Supplementary note: sequential mutations in a 66-residue minibinder against a CVNH domain-containing protein

The target was a CVNH domain-containing protein from Alphaproteobacteria.

Target sequence: MRIALLLALGCATPAAADVWTFETPSENIQCVVGMGHDSSDLECTIIERHGPPAAARPAGCTSDWGHTFLMYDRGPVRMSCAPVNAGRGGFDRADYGVTGEFGGFTCHSSREGLECRNLDGHGFFLSRARQTVF

Starting binder sequence: QSPEQRRLDAAARSFLRRLRREEGVEIDDLNAFRIASIRPLDADATALTVVLPDGRTYLVLVRRLQ

Computed backbone of the complex, before any changes:
């Protein structure tokens, strides 16, 4: 990067992708959106949650389950077996009542929770009390 | 780790996930990277230099929600 980019050597390794980050006002749900060359993805993590996970823990998952939801701009939601960082804050605030459209996703932030959908109508709803995938 | 650092780490991991999917780059652990530099470009954009364990280096643009 340093020499090649500064010297304009013509070796292009940087991606053209942009990344956005946002969180709900309580900072309990944090999301990252990336727009890539061929597709976009959205990953949201809910830090504190109650109730049964939206899908059964898969065999072999020894990390945190039920907290992390990934989808691409088309296709079904996938849940991740990943540790949850308990740290809050730092992401951009998506005020209650706001609907954002980006990368083929539509997300609505409300006092009831965060709902995101992709181009195929798949998505998730996240609140402390309930997490659903559709 | 500060809230801003966590945000930038999350953004770098998101970029690496897409790099693996779209470019076929072999990345065993999406958390195995370091951010070698953080450069604010303006009020809405920050440039990260993200370095993989094998030394490959990428420029990642992280934007603020408008």
């Amino acid at each position: 990067m340093r020499i090649a980019l500064l010297l304009a050597l013509g070796c292009a390794t940087p991606a053209a992708a942009d990344v956005w980050t946002f969180e709900t006002p309580s900072e309990n749900i944090q999301c990252v959106v990336g727009m890539g060359h061929d597709s976009s993805d959205l990953e949201c993590t809910i830090i504190e949650r109650h109730g049964p996970p939206a899908a059964a823990r898969p065999a072999g998952c020894t990390s945190d389950w039920g907290h992390t939801f990934l989808m691409y701009d088309r296709g079904p939601v996938r849940m991740s077996c990943a540790p949850v960082n308990a740290g809050r804050g730092g992401f951009d605030r998506a005020d209650y009542g706001v609907t954002g459209e980006f990368g083929g996703f539509t997300c609505h932030s409300s006092r009831e929770g965060l709902e995101c959908r992709n181009l195929d109508g798949h998505g998730f709803f996240l609140s402390r009390a309930r997490q659903t995938v559709f | 780790q500060s809230p801003e650092q966590r945000r930038l780490d999350a953004a770098a991991r998101s970029f690496l996930r897409r790099l693996r999917r779209e470019e076929g780059v072999e990345i065993d652990d999406l958390n195995a990277f370091r951010i070698a530099s953080i450069r604010p470009l303006d009020a809405d954009a920050t440039a990260l230099t993200v370095v993989l364990p094998d030394g490959r280096t990428y420029l990642v643009l992280v934007r603020r929600l408008q």

All structures and outcomes described here are computed: each mutation was judged by the interface score of a structure prediction model, and nothing was measured in an assay.

Trial 1 combined L59V, V62Y and L65P, all near the C-terminal end of the binder. Predicted affinity was essentially unchanged, and the parent sequence was kept. In the parent sequence, L59 lay against the target's P14, and V59 lost that contact. V62 had only grazed the target's V19, whereas Y62 reached V19, W20 and T21 and hydrogen-bonded to T21. L65 had rested on the target's F22 and D92, with a hydrogen bond from its own backbone to D92; P65 touched W20 instead. The binder's R7 also lost its hydrogen bond to T21. The new tyrosine contacts may have been offset by these losses.

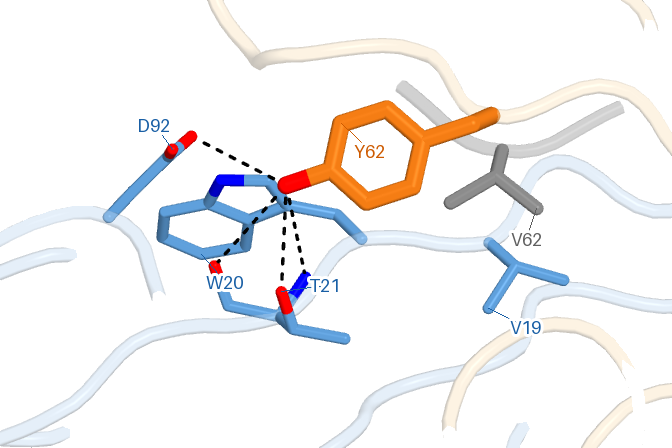
Close-up of V62Y, with the old side chain in gray, the new one in orange and target residues V19, W20, T21 and D92 in blue. The close-ups each come from a single predicted structure, whose polar contacts are dashed; some don't hold up in repeat predictions, and the text doesn't count them.

Trial 2 placed A11D and F15Y on helix 1. The double mutant underperformed the parent sequence in silico by a wide margin and was dropped. A11 sat against the target's V19, and D11 stayed there, which put a negative charge beside a nonpolar side chain. F15 had touched the target's A15, while Y15 touched A17. The whole binder shifted in the model: R7 lost its hydrogen bond to the target's T21 and S14 its contact with V32, although Q1 and R6 gained hydrogen bonds, to N85 and to the backbone of G89. The charge at position 11 is one plausible cause, but the two mutations were not separated.

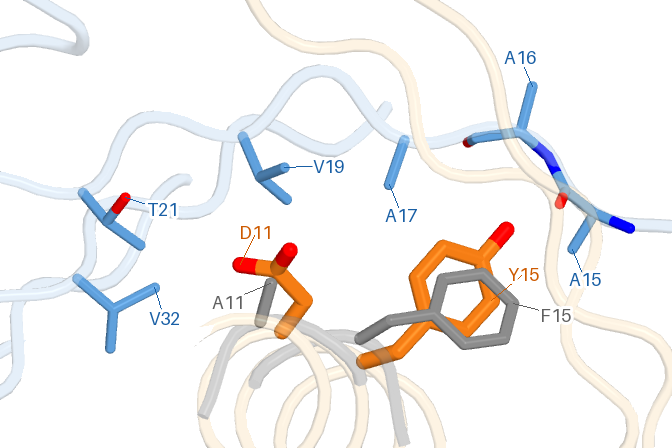
Close-up of F15Y and A11D, with target residues A15, A16, A17, V19, T21 and V32.

Trial 3 tested a single mutation, R21F, on helix 1. Predicted affinity fell, and R21 was retained. The arginine had hydrogen-bonded to the target's S39 and lain against Y72. F21 kept the contact with Y72 but could not replace the hydrogen bond. A new contact between the binder's L65 and the target's F102 did not make up the difference. The lost polar interaction probably mattered more here than the added aromatic ring.

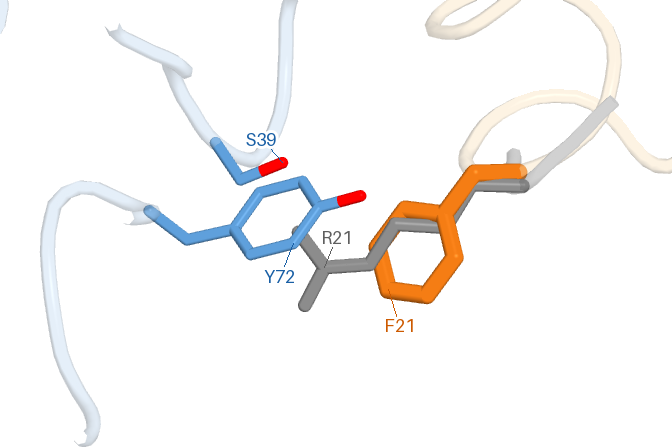
Close-up of R21F, with target residues S39 and Y72.

Trial 4 joined P3L, A11S and S14N, again on helix 1. The triple mutant underperformed the parent sequence in silico and was not adopted. L3 settled on the target's G89 and G90, which P3 had only grazed. S11 held the same contact with V19 as A11. N14 kept the contact of S14 with V32 and added V19 and a hydrogen bond to D41. Meanwhile, R18 moved off D41 and L65 off D92. The mutated positions therefore gained contacts while predicted affinity fell, and the contacts alone do not settle why.

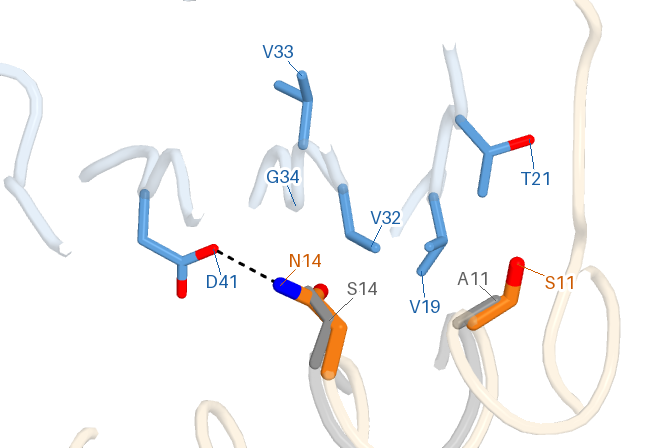
Close-up of S14N and A11S, with target residues V19, T21, V32, V33, G34 and D41.

Trial 5 was the single mutation L65F, in the C-terminal loop. Predicted affinity rose sharply, and F65 was carried into the parent sequence. L65 had covered the target's F22 and D92. F65 covered both and also reached W20, T21 and F102, and the hydrogen bond from the residue's own backbone to D92 was preserved. Nearby, R64 gained a hydrogen bond to the backbone of G90, while R18 lost its contact with D41 and E22 its hydrogen bond to the backbone of H37. The likely reason is size and aromaticity: a broad, flat ring can cover more of this largely aromatic patch than leucine can.

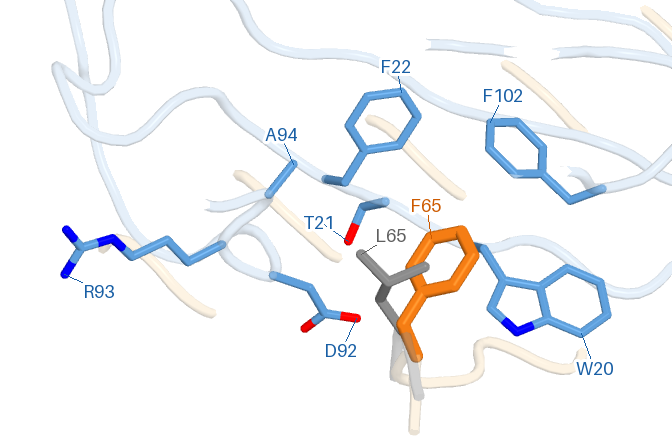
Close-up of L65F, with target residues W20, T21, F22, D92, R93, A94 and F102.

Trial 6 paired P3A with F15W on helix 1. The pair outperformed the parent sequence in silico, and both mutations were carried forward. Position 3 changed little, since proline and alanine alike only skimmed the target's R88, G89 and G90. F15 had made light contact with the target's A15, A17 and V19. W15 rested firmly on V19 and hydrogen-bonded to the backbone of A17. Tryptophan offers both a large nonpolar surface and a polar group, which may account for the gain, though P3A was not tested apart from it.

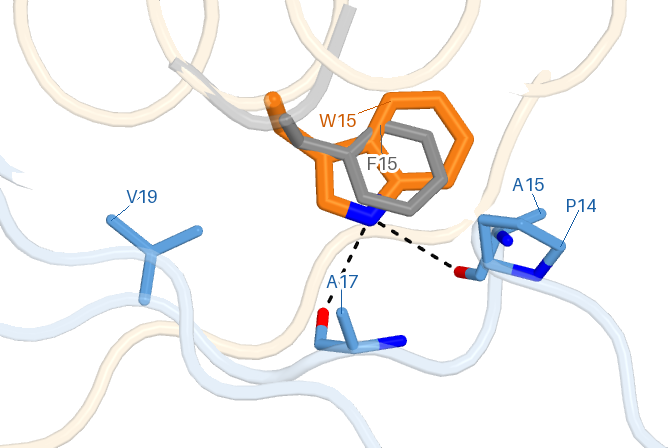
Close-up of F15W, with target residues P14, A15, A17 and V19.

Trial 7 brought together E4D, R17Y and R63Q. Predicted affinity fell heavily, and all three were discarded. E4 had barely met the target's G90, and D4 lost even that. R17 had formed salt bridges with the target's D41 and E43 and lain over L70; Y17 kept only L70. On strand 3, R63 had paired with the target's D18, and Q63 replaced that salt bridge with an uncharged hydrogen bond. R13 also lost its salt bridge with E43, and W15 its hydrogen bond to A17. Removing two positive charges from an acidic part of the target is the probable cost, although the share of each mutation is unknown.

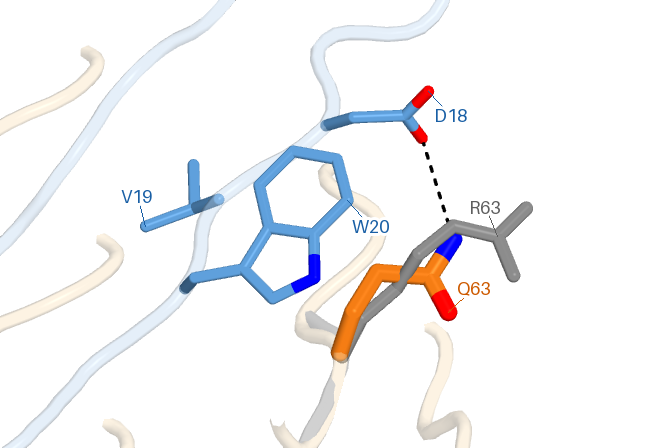
Close-up of R63Q, with target residues D18, V19 and W20.

Trial 8 returned to position 21 with R21I alone. The mutant underperformed the parent sequence in silico, so R21 stayed. By this stage the arginine hydrogen-bonded to the target's Y72 as well as lying against it. I21 kept the nonpolar contact and lost the hydrogen bond, which probably explains the drop.

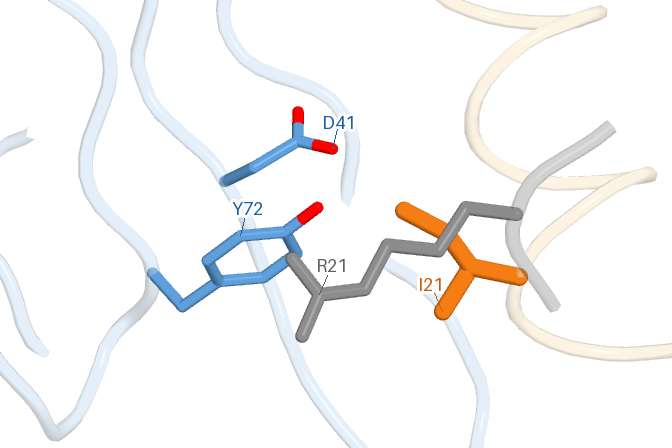
Close-up of R21I, with target residues D41 and Y72.

Trial 9 repeated R21I alongside L30I and L61I. Predicted affinity held level with the parent sequence, which was left as it was. I21 now made only slight contact with the target's L70 and Y72. Position 30, in a loop, did not touch the target with either residue. On strand 3, I61 reproduced the contacts of L61: its side chain lay on the target's D18 and its backbone paired with that of V19. The contacts do not show why this set avoided the loss seen with R21I alone.

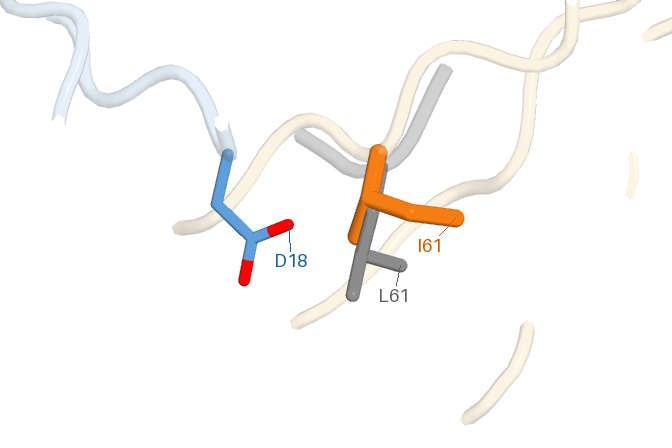
Close-up of L61I, with target residue D18.

Trial 10 was Q5R, a single mutation on helix 1. Predicted affinity fell, and Q5 was kept. Neither residue had a steady contact with the target, so the interface offers no explanation. An effect within the binder itself is possible but was not shown.

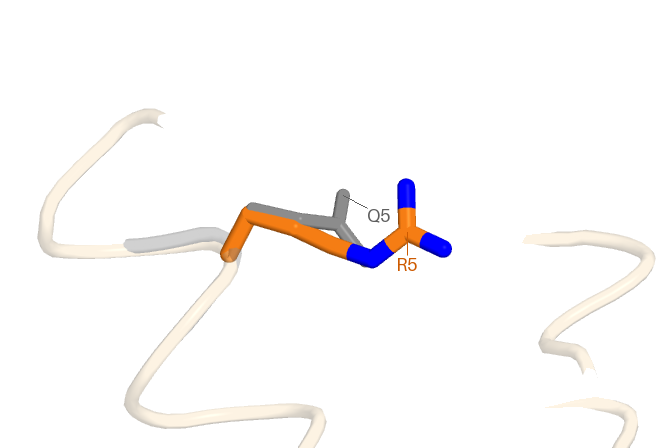
Close-up of Q5R, where no target residue is close enough to be drawn.

Trial 11 combined A3P, W15F and L61A. The triple mutant underperformed the parent sequence in silico and was rejected. P3 gained a contact with the target's G89. F15 gave up the hydrogen bond to the backbone of A17 and most of the contact with V19. A61 kept the backbone pairing with V19 but no longer reached D18. Two side chains had become smaller, and lost contact area is a reasonable explanation, though the contributions cannot be divided.

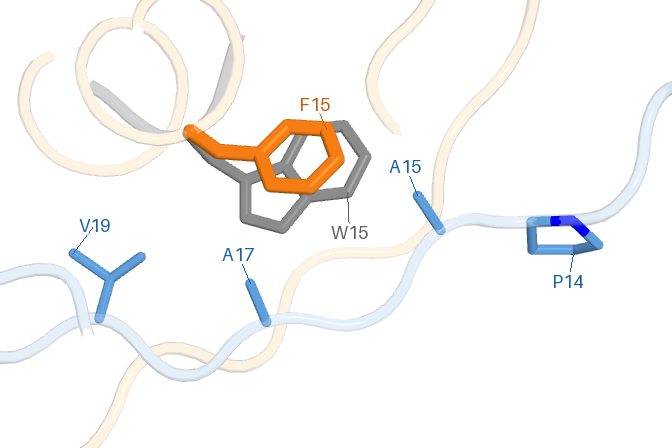
Close-up of W15F, with target residues P14, A15, A17 and V19.

Trial 12 changed one residue on strand 3, V60F. Predicted affinity dropped steeply, and V60 was retained. The valine had just touched the target's V19, and the phenylalanine had no steady contact at all. Neighbours suffered too: A11 left V19, W15 lost its hydrogen bond to the backbone of A17, and R18 lost one to the backbone of S39. The larger ring was probably too bulky for this position.

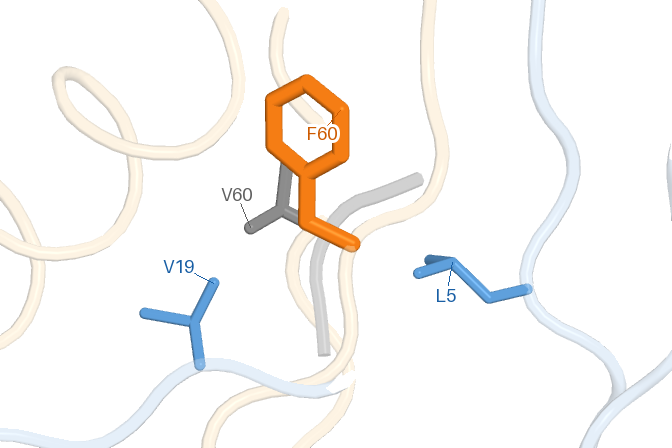
Close-up of V60F, with target residues L5 and V19.

Trial 13 tested R21I, E26P and L61I together. The combination outperformed the parent sequence in silico, and all three were carried forward. I21 only brushed the target's L70 and Y72, while I61 kept the contacts of L61 with D18 and V19. Position 26, in a loop, met the target neither as glutamate nor as proline. The visible gain was at E22, which now lay against Y72 and hydrogen-bonded to it. With R21 gone, E22 may have taken over its polar role at Y72. E26P was the one mutation absent from trial 9, but it was never tested alone.

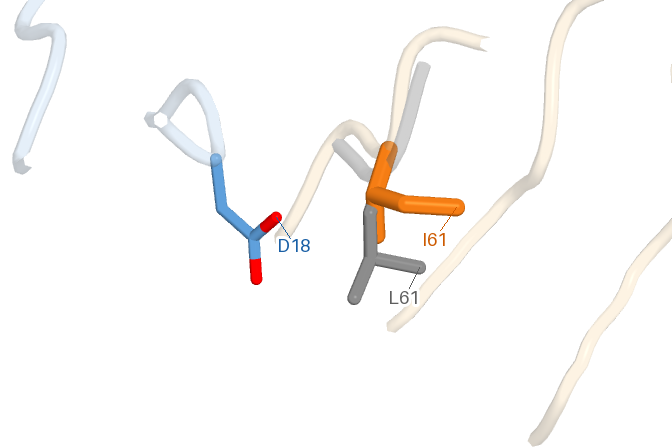
Close-up of L61I, with target residue D18.

Trial 14 joined I21V, E23K and R64I. Predicted affinity fell, and none was kept. V21 touched only Y72, and K23 stayed against the target's A15 as E23 had. In the C-terminal loop, I64 still lay on D92 but lost both the salt bridge with it and the hydrogen bond to the backbone of G90. E22 exchanged its contacts with Y72 for a hydrogen bond to S39. Loss of the positive charge facing D92 is a likely contributor.

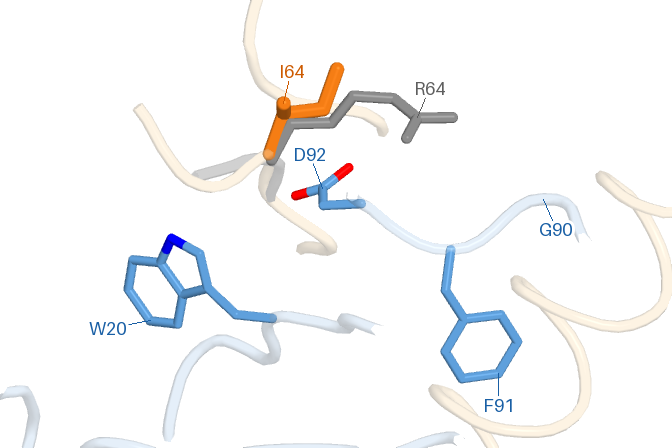
Close-up of R64I, with target residues W20, G90, F91 and D92.

Trial 15 paired R18N with E23S on helix 1. The double mutant underperformed the parent sequence in silico and was set aside. R18 had formed a salt bridge with the target's D41 and hydrogen bonds to S39 and to the backbones of P14 and S39. N18 merely grazed D41 and Y72. S23 lost the contact of E23 with A15. The shorter, uncharged asparagine probably could not replace what the arginine had done.

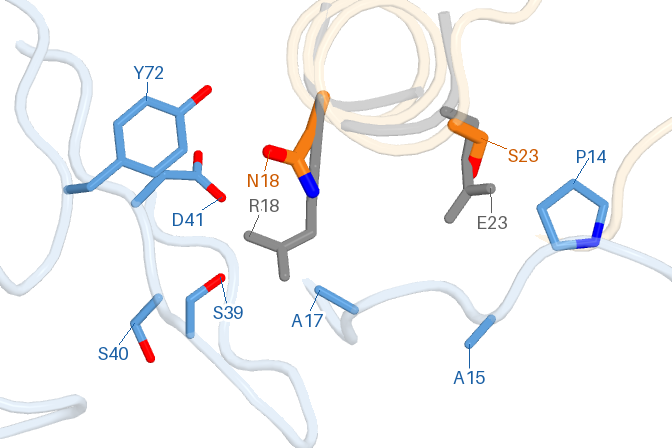
Close-up of R18N and E23S, with target residues P14, A15, A17, S39, S40, D41 and Y72.

Trial 16 combined E22P with F65I. Predicted affinity fell by a large margin, and both were rejected. P22 lost every steady contact of E22, including the hydrogen bond to Y72. I65 kept W20, F22, D92 and the backbone hydrogen bond, but not T21 or F102. R17 also lost its salt bridge with D41, while R18 regained contact with D41. A smaller, non-aromatic residue at 65 and a missing polar group at 22 may both have contributed.

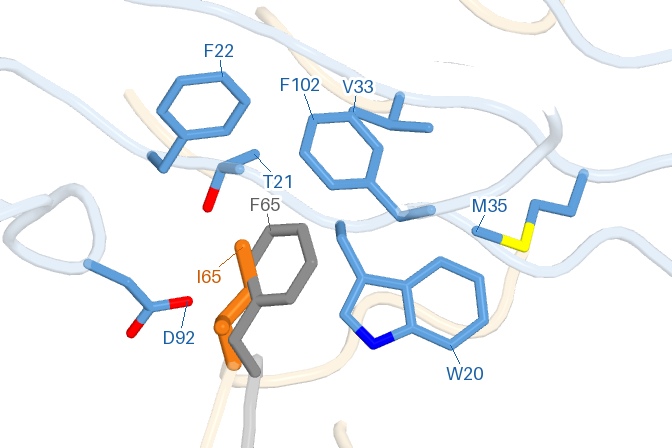
Close-up of F65I, with target residues W20, T21, F22, V33, M35, D92 and F102.

The best design overall was therefore the one from trial 13, which carried P3A, F15W, R21I, E26P, L61I and L65F and far outperformed the starting binder in silico.

Final binder sequence: QSAEQRRLDAAARSWLRRLRIEEGVPIDDLNAFRIASIRPLDADATALTVVLPDGRTYLVIVRRFQ

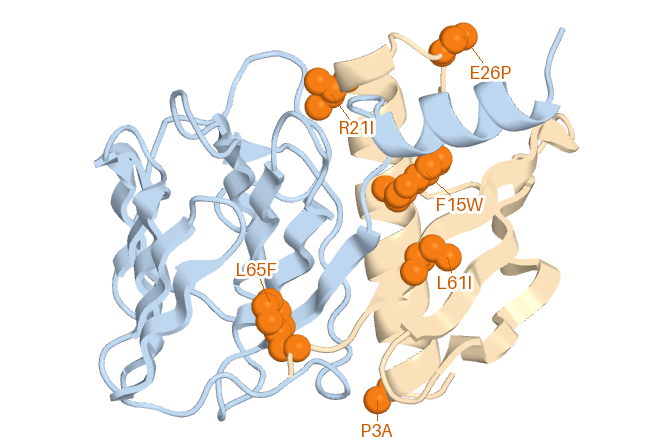
The whole final complex, with the target in pale blue, the binder in pale orange and the side chains that differ from the start as orange spheres.

Taken together, the predictions favor a large aromatic residue at position 65, over the target's W20, T21, F22 and F102. Phenylalanine is the best-supported choice, because L65F was tested alone. They also favor tryptophan at position 15, beside A17 and V19, although it was always tested with other mutations. Arginines at 17, 18, 63 and 64 face the target's acidic D41, E43, D18 and D92, and every combination that removed one lowered predicted affinity. Small A11 suits the contact with V19, and E22 suits Y72, again with the caution that their replacements came in combinations.

Position 21 depends on context: isoleucine lowered predicted affinity alone but was accepted with E26P and L61I. At position 61, leucine and isoleucine made the same contacts, and the set containing alanine did worse. The predictions advise against phenylalanine at position 60 and, for reasons the contacts do not reveal, arginine at position 5. They also caution against counting contacts: V62Y and S14N both added some, yet neither set improved on its parent sequence.